# Antibody variants against an ANTAR domain-containing protein

The target was an ANTAR domain-containing protein from Mycolicibacter kumamotonensis: MKTTHTRTREQHMADVAAATLHRLDILVEELEALHFQLMMLGDFTHDTDTDLAHALMNAAFAAQVIGSEQVNELVERVAATLPVRPAEGWSAA

The starting Fv, numbered sequentially along each chain (HC marks heavy-chain residues and LC light-chain residues; unmarked ones are the target's): VH: EVKLVESGGGLVKLGGSLKLSCAASGFIFRFSIMSWVRQTPEKRLELVAAIYGASKPSYYPDTVKGLFTISRDNAKNTLYLQMSRLKSEDTALYYCTRLENGPPYSEVLDYWGQGTSVTVSS VL: DIVLTQSTSSLSASLGDRVTITCRASQDYSYSLSWYQQRPDGTVKLLIYYASNLVSGVPSRFSGSGSGTDYSLTITNLEQEDIATYFCQQYGGSFRFTFGGGTKLEIK

Structure prediction before any mutation:
């Protein structure tokens, strides 16, 4: 007997988890882009406003820590909740 | 128990190409900034490339820009350095390194591999 | 560009000695300075970051000091395992890294 009418609860959870992992990967890319931009701006302003340069580079450090530590742990924990990894990979889109 | 193991070094002719690999383990590779540092025969150290976790290169010095390409395969926990149009001054011991951001303005290379030797000969 | 100068390229000392290795930056950009140990077999370890912060697991006989343009690494109670070349390093802006030329430490 085929189950053709609705997704199982397990399949729906797997789809949500895969979509969440995709969004988290995008967030990491954006945090890394922000880190790069803040470092460049900090370096640019260093000779003209040292206090601002230091604040910008502190913000860059914070962005990298969020991406490399907090988001990374979340990605691993979400991936560990998947019952079976799709053959097509992680993308839900 | 971070481990970085380089491979792919060897003897190569002037103008040749070589691709170095670095196998990483003991940490979450895909979010770490990775880099390559070379040590010349004169024992001088130089950062030659760095790359973000999401595979965007962050740095090349002018001496190798357009000639070296850093890349990574996060599914295989592997860092690469593609070198092209090699010159005698590219002869060096090439280290795979992890770039760690510390407290303000403290970017450091906290783990290093054993290095892989590249010799460029005419 | 910042140039890091380690004025002493080679240093000989006896077991138990106190040695000081210096590093001078050509300009004061107020960036962090770090110290690395390269053992004779080529293995490299970070010892000190941000001028004076000792990396976990590094023996307490290692210490760093300095600010501005003048920095030093001090090793007390020198041991055989301390035979190595020591490099200073500073972030140079725009993702550049600058290394000193190294100081090779030998035991008499």
């Amino acid at each position: 007997m085929k189950t053709t009418h609705t997704r199982t609860r397990e399949q729906h959870m797997a789809d949500v988890a895969a979509a969440t992992l995709h969004r988290l990967d995008i967030l990491v890319e954006e945090l890394e882009a922000l880190h790069f931009q803040l470092m460049m701006l900090g370096d640019f302003t260093h000779d003209t406003d040292t206090d601002l340069a230091h604040a910008l580079m502190n913000a860059a450090f914070a962005a990298q820590v969020i991406g490399s530590e907090q988001v990374n742990e979340l990605v691993e924990r979400v991936a560990a909740t998947l019952p079976v990894r799709p053959a097509e990979g992680w993308s839900a889109a | 128990e971070v481990k970085l193991v380089e491979s792919g070094g060897g003897l190569v002719k002037l103008g040749g190409s070589l691709k170095l690999s670095c196998a990483a383990s003991g940490f979450i590779f895909r979010f770490s900034i990775m880099s390559w540092v070379r040590q010349t025969p004169e024992k001088r150290l130089e950062l030659v490339a760095a790359i973000y976790g999401a595979s965007k290169p962050s740095y090349y010095p002018d001496t190798v820009k357009g000639l070296f390409t850093i890349s990574r395969d996060n599914a295989k926990n592997t860092l690469y350095l593609q070198m092209s149009r090699l010159k005698s001054e590219d002869t060096a011991l090439y280290y795979c390194t992890r770039l760690e951001n510390g407290p303000p303005y403290s970017e450091v290379l906290d783990y290093w591999g054993q290095g892989t030797s590249v010799t460029v000969s005419s | 560009d910042i140039v890091l100068t380690q004025s002493t390229s080679s240093l000989s000392a006896s077991l138990g000695d106190r040695v000081t290795i210096t590093c001078r930056a050509s300009q004061d950009y107020s960036y962090s300075l770090s110290w690395y140990q390269q053992r004779p077999d080529g293995t490299v370890k970070l010892l000190i970051y941000y001028a004076s912060n000792l990396v976990s697991g590094v023996p307490s006989r290692f210490s760093g000091s300095g600010s501005g343009t003048d920095y030093s690494l001090t090793i007390t109670n020198l041991e055989q395992e301390d035979i190595a070349t020591y490099f200073c390093q500073q972030y140079g802006g725009s993702f550049r890294f600058t290394f000193g030329g190294g100081t090779k430490l030998e035991i008499k």

All structures and outcomes were computed from models of the interface, not measured.

## Variant 1

With aspartate in place of HC Gly53 and lysine in place of HC Ser58, predicted affinity came out far behind the starting design, which remained the working design. The glycine's backbone had hydrogen-bonded to Glu32, while the serine grazed Phe36. No reliable pose emerged. Aspartate may have crowded Glu32 and repelled its negative charge.

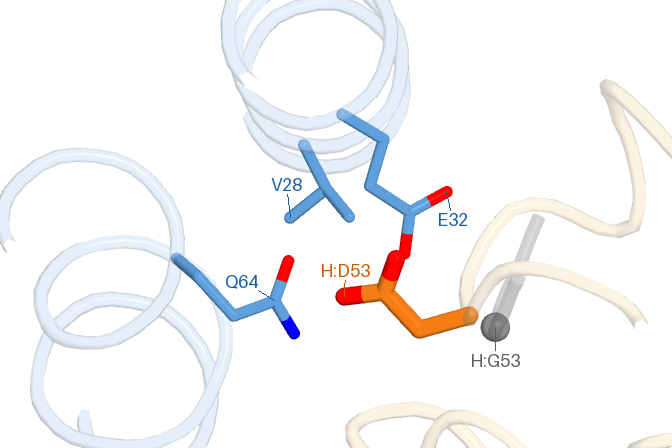
Aspartate in place of HC Gly53, overlaid on the earlier pose near Val28, Glu32 and Gln64, with the old side chain gray, the new orange and target residues blue. Dashes in these pictures mark polar contacts in a single prediction; the text follows the consensus of the predictions, so the two can differ.

## Variant 2

Leucine in place of HC Asn101 and histidine in place of HC Tyr105 were predicted to be roughly neutral and were not kept. Leucine bonded to His35 through its backbone but lost asparagine's packing on Phe61 and Gln64. Histidine lost tyrosine's contacts with His54 and Met57. These losses left the even result unexplained.

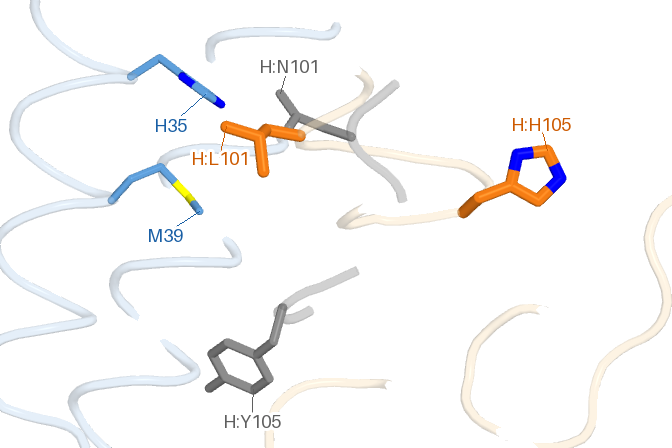
Leucine and histidine in place of HC Asn101 and Tyr105, with His35 and Met39, the old binder overlaid on the new pose.

## Variant 3

Given tyrosine in place of HC Phe31 and glutamine in place of HC Asn101, binding was expected to increase, and this became the working design. Tyrosine still packed on Val28 and Asn72, and its hydroxyl allowed a hydrogen bond to Asp25. Glutamine retained the His35 bond. HC Glu100 was also no longer close to Glu69, perhaps easing repulsion.

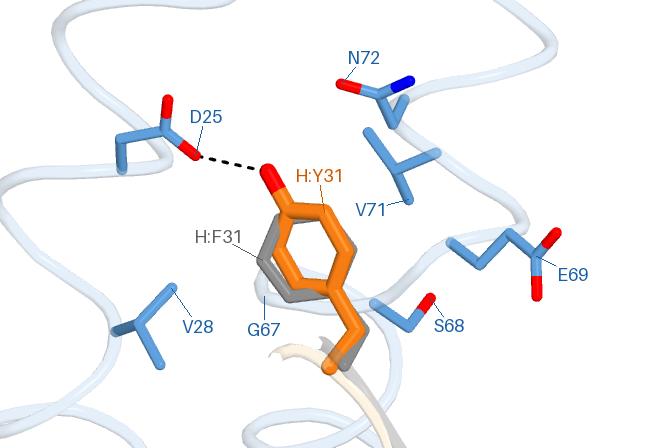
Tyrosine in place of HC Phe31, among Asp25, Val28, Ser68 and Asn72.

## Variant 4

The variant with tyrosine in place of HC Gly53 and leucine in place of HC Pro104 was predicted to bind far less strongly and was dropped. It had no dependable pose. Proline had only brushed Asn58 and Phe61. A second failure involving HC Gly53 suggested little room beside Glu32, although neither variant isolated that position.

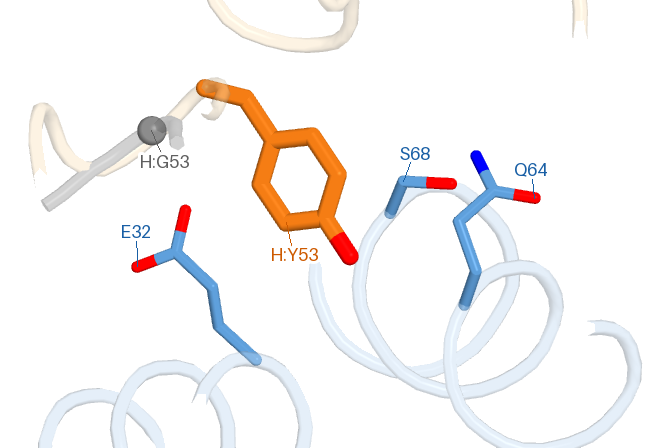
Tyrosine in place of HC Gly53, near Glu32, Gln64 and Ser68.

## Variant 5

With arginine in place of HC Ala54 and alanine in place of HC Ser58, predicted affinity fell behind, so the working design stood. Arginine added a salt bridge to Asp25 and a hydrogen bond to Asn72, while HC position 58 still only grazed Phe36. Light-chain contacts with His46, His54 and Met57 disappeared, possibly offsetting those gains.

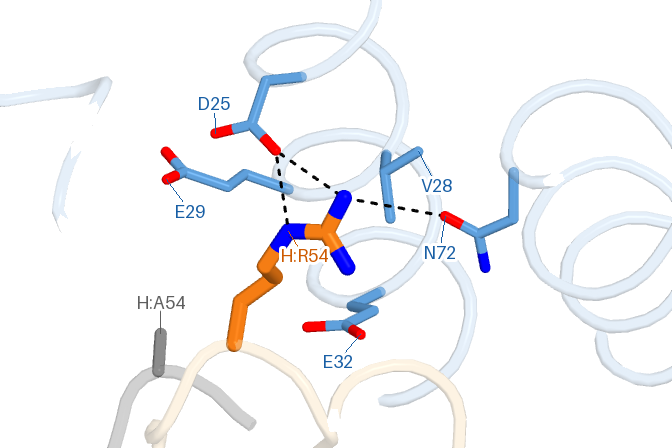
Arginine in place of HC Ala54, with Asp25, Val28, Glu29, Glu32 and Asn72.

## Variant 6

Serine in place of HC Arg30 and alanine in place of HC Pro103 had a very unfavorable predicted effect and were discarded. No pose could be trusted. Arginine had formed a salt bridge with Asp25, whereas proline hardly touched Asn58 and Phe61. Losing a positive charge facing acidic residues was a plausible cause.

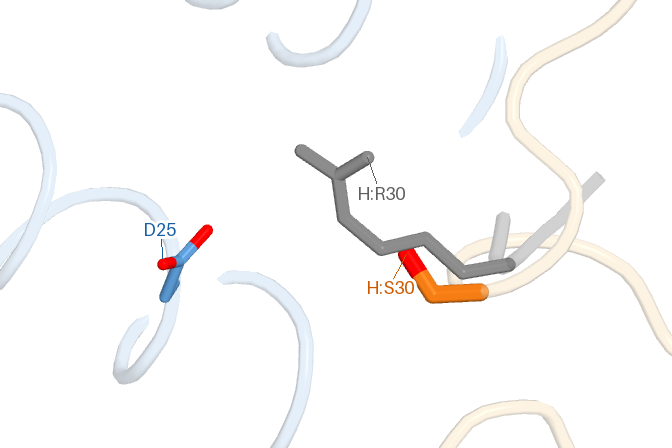
Serine in place of HC Arg30, near Asp25.

## Variant 7

With arginine in place of HC Ala54, isoleucine in place of HC Pro57, glycine in place of HC Pro103 and asparagine in place of LC Tyr31, binding was expected to rise. All four were kept, and the pose shifted. Arginine again reached Asp25 and Asn72. Isoleucine packed on hydrophobic Ala33 and Phe36, where proline had made no lasting contact. Glycine grazed Phe61, and asparagine gave up tyrosine's contacts with Asp43, His46 and Met57. HC Tyr31 now bonded to Glu76. No single replacement could be credited.

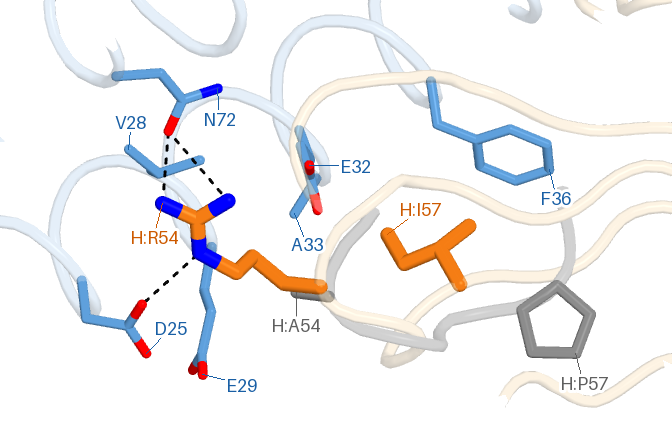
Arginine and isoleucine in place of HC Ala54 and Pro57, with Asp25, Glu32, Ala33 and Phe36, the old binder overlaid on the new pose.

## Variant 8

Carrying leucine in place of HC Tyr52 and tyrosine in place of LC Arg96, this variant was predicted to bind much more weakly and was set aside. Its pose was uncertain. HC Tyr52 had packed on Glu32, His35 and Phe36 and bonded to His35, while LC Arg96 had paired with Asp43. Removing either the hydroxyl-bearing ring or the charge could have been responsible.

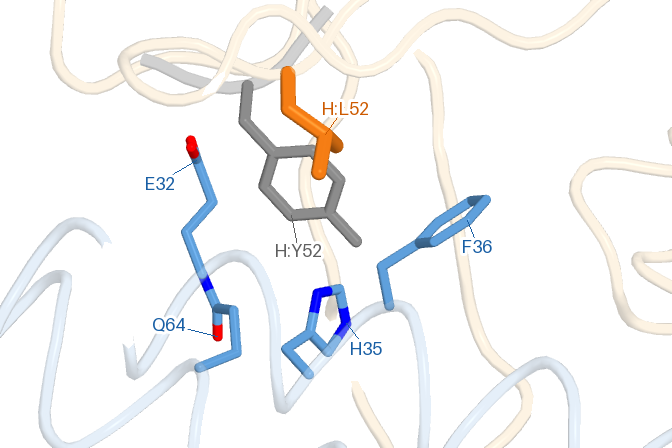
Leucine in place of HC Tyr52, near Glu32, His35 and Phe36.

## Variant 9

With proline in place of HC Gly103 and methionine in place of HC Glu107, predicted affinity came out about even, and neither was kept. Both turned glancing contacts into nonpolar packing, proline on Phe61 and methionine on Met39. However, HC Pro104 left Phe61 and HC Arg30 lost a salt bridge to Glu88, perhaps cancelling the benefit.

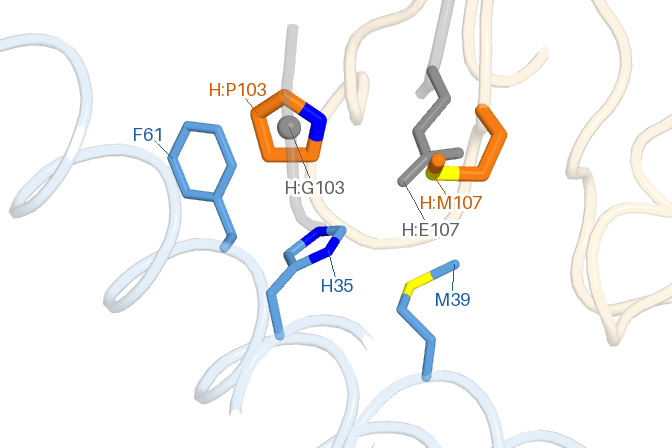
Methionine and proline in place of HC Glu107 and Gly103, with His35, Met39 and Phe61.

## Variant 10

Alanine in place of HC Arg54 and leucine in place of HC Lys56 were about neutral for predicted binding and were not adopted. Alanine lost the Asp25 and Asn72 bonds but preserved the backbone bond to Glu32. Leucine lacked lysine's packing on Glu29. Arginine's extra contacts thus appeared dispensable here.

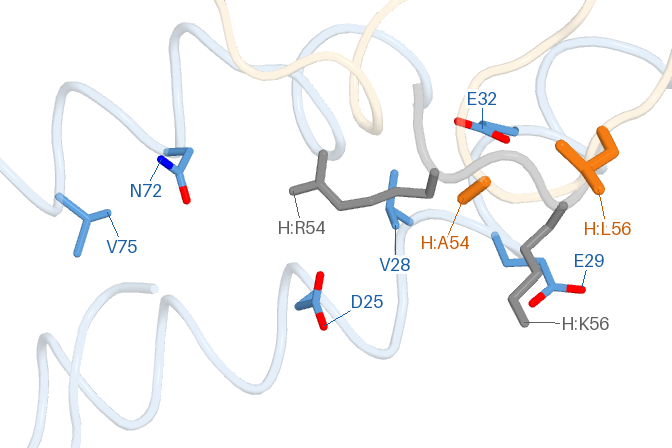
Alanine and leucine in place of HC Arg54 and Lys56, near Asp25, Val28, Glu29 and Glu32.

## Variant 11

Given aspartate in place of HC Glu107 and asparagine in place of LC Asp28, binding was expected to decrease, and both were dropped. The shorter acid lost glutamate's faint contact with His35 and Met39, while LC position 28 still skimmed His46. Such small changes did not explain the decline.

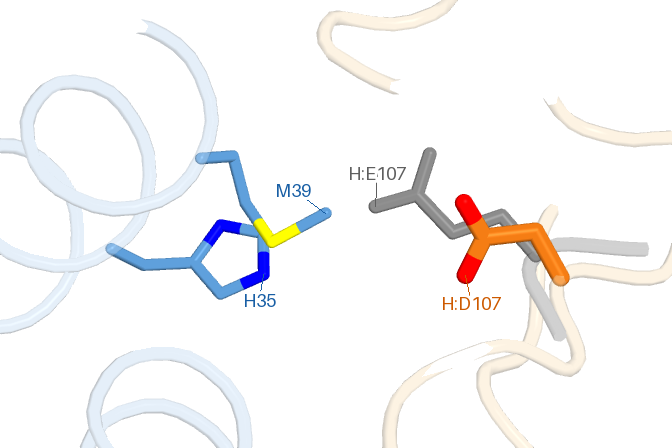
Aspartate in place of HC Glu107, near His35 and Met39.

## Variant 12

The variant with asparagine in place of HC Tyr31 and threonine in place of HC Gly102 was predicted to bind more strongly and became the working design. Asparagine packed on Asn72 but lost tyrosine's hydrogen bonds there and to Glu76. Threonine, like glycine, grazed Phe61, and HC Arg30 lost its Asp25 bridge. The contacts did not account for the gain, though replacing glycine may have stiffened CDR-H3.

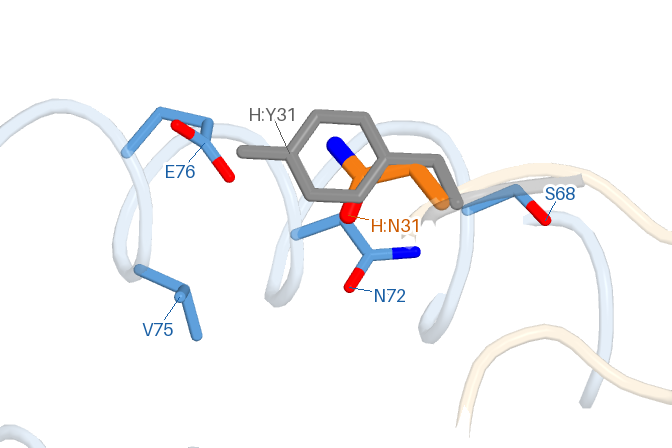
Asparagine in place of HC Tyr31, near Ser68, Asn72, Val75 and Glu76.

## Variant 13

With arginine in place of HC Tyr52 and tryptophan in place of HC Tyr105, predicted affinity fell far behind, and neither was retained. Tryptophan added Ala53 packing and a hydrogen bond to His54. Arginine still bonded to His35 but lost Phe36, and neighboring HC Gly53 lost its Glu32 bond. Together with variant 8, this suggested that HC position 52 needed its ring.

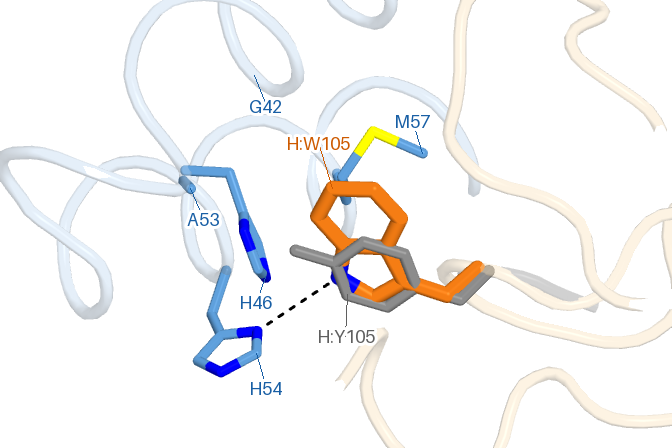
Tryptophan in place of HC Tyr105, among His46, Ala53, His54 and Met57.

## Variant 14

Threonine in place of HC Ile28, tyrosine in place of HC Asn31, alanine in place of HC Ser58 and methionine in place of HC Glu107 were together favorable for predicted binding and were carried forward. Threonine gave up isoleucine's packing on Glu76, which tyrosine now packed against and bonded to. Alanine, like serine, made no stable contact. Methionine packed on Met39, and HC Arg30 regained Asp25 while leaving Glu76 and the like-charged Arg85. Any of these shifts might have contributed.

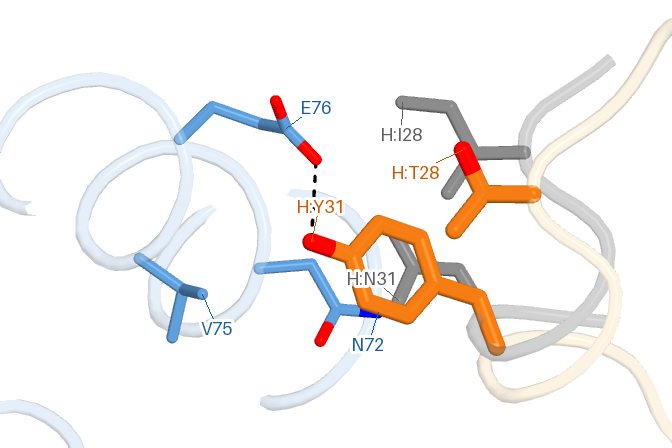
Tyrosine and threonine in place of HC Asn31 and Ile28, with Asn72, Val75 and Glu76.

## Variant 15

With leucine in place of HC Tyr31 and isoleucine in place of HC Met107, binding was expected to weaken, so the working design stood. Isoleucine preserved the Met39 packing. Leucine retained Asn72 but lost Glu76, and HC Arg30 lost Asp25. Because asparagine had also lacked Glu76 contact, that loss alone was an incomplete explanation.

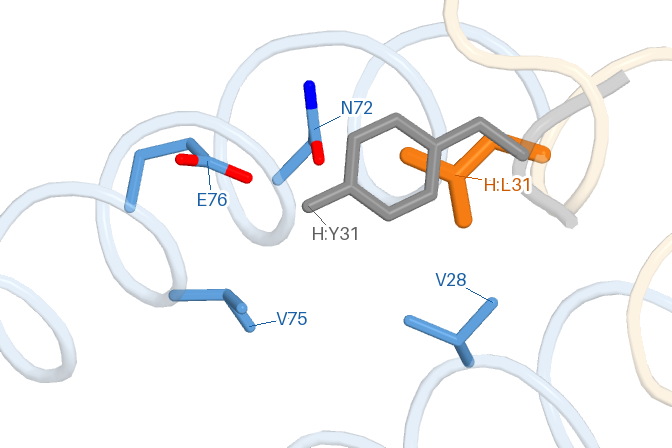
Leucine in place of HC Tyr31, near Val28, Asn72, Val75 and Glu76.

## Variant 16

The variant with aspartate in place of HC Ser106 and isoleucine in place of LC Phe97 was predicted to bind about as strongly and was not kept. Neither position consistently touched the target before or after, which probably explained the tolerance.

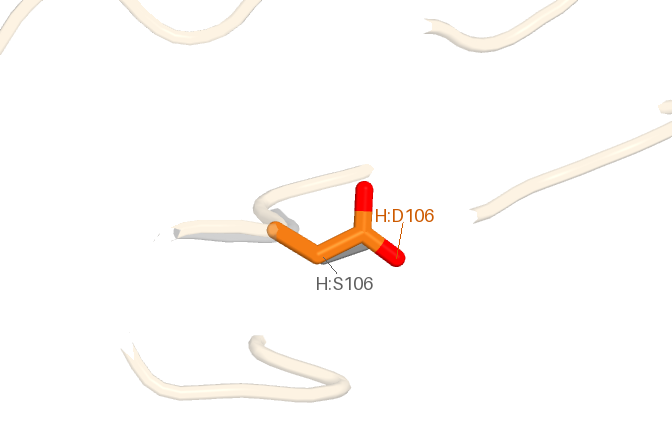
Aspartate in place of HC Ser106, with no target residue near enough to draw.

## Variant 17

With phenylalanine in place of HC Tyr31, lysine in place of HC Arg54, proline in place of HC Gly103 and glutamine in place of HC Met107, predicted affinity came out far behind, and all were dropped. Phenylalanine, lacking the hydroxyl, lost Glu76. Lysine held Asp25 but not Asn72. Proline packed on Phe61, while polar glutamine lost Met39. HC Glu100 also approached Glu69 again. Several losses may have added up.

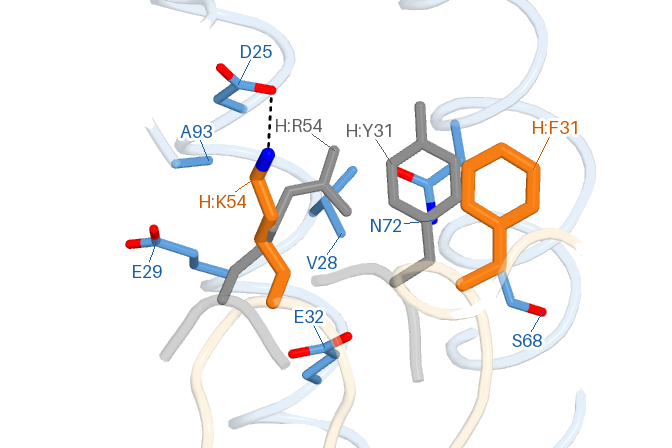
Lysine and phenylalanine in place of HC Arg54 and Tyr31, near Asp25, Val28, Glu29 and Asn72.

## What the target wanted from a binder

Variant 14 was the best overall, with a confidently modelled interface and predicted binding far stronger than at the start: VH: EVKLVESGGGLVKLGGSLKLSCAASGFTFRYSIMSWVRQTPEKRLELVAAIYGRSKIAYYPDTVKGLFTISRDNAKNTLYLQMSRLKSEDTALYYCTRLEQTGPYSMVLDYWGQGTSVTVSS VL: DIVLTQSTSSLSASLGDRVTITCRASQDYSNSLSWYQQRPDGTVKLLIYYASNLVSGVPSRFSGSGSGTDYSLTITNLEQEDIATYFCQQYGGSFRFTFGGGTKLEIK

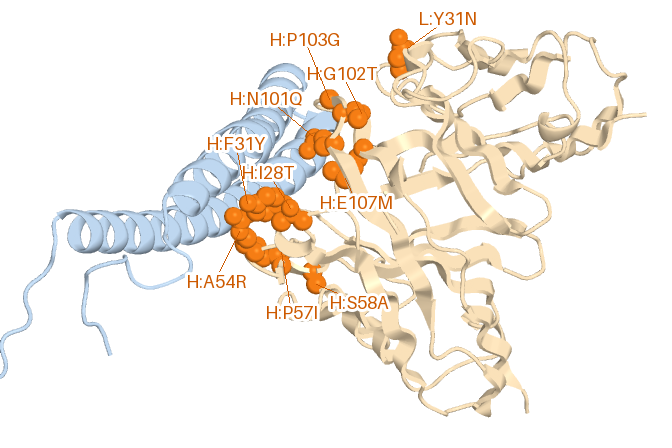
The final complex, with the target pale blue, the binder pale orange and side chains differing from the start as orange spheres.

The predictions favored positive charges facing the target's acids: HC Arg30 and the more replaceable HC Arg54 at Asp25, and LC Arg96 at Asp43. They favored HC Tyr52 against His35 and Phe36, with the neighboring CDR-H2 backbone bonded to Glu32. Polar groups suited HC position 31 near Asn72 and Glu76, and HC position 101 at His35.

Nonpolar packing completed the interface, with HC Ile57 on Ala33 and Phe36, LC Phe95 and HC Met107 on Met39, and HC Pro104 and Tyr105 on Met57.

The predictions argued against adding a side chain at HC Gly53, removing the HC Tyr52 ring, or neutralizing HC Arg30 or LC Arg96. Every variant combined replacements, however, so these preferences remained inferences, and extra contacts alone did not guarantee better predicted binding.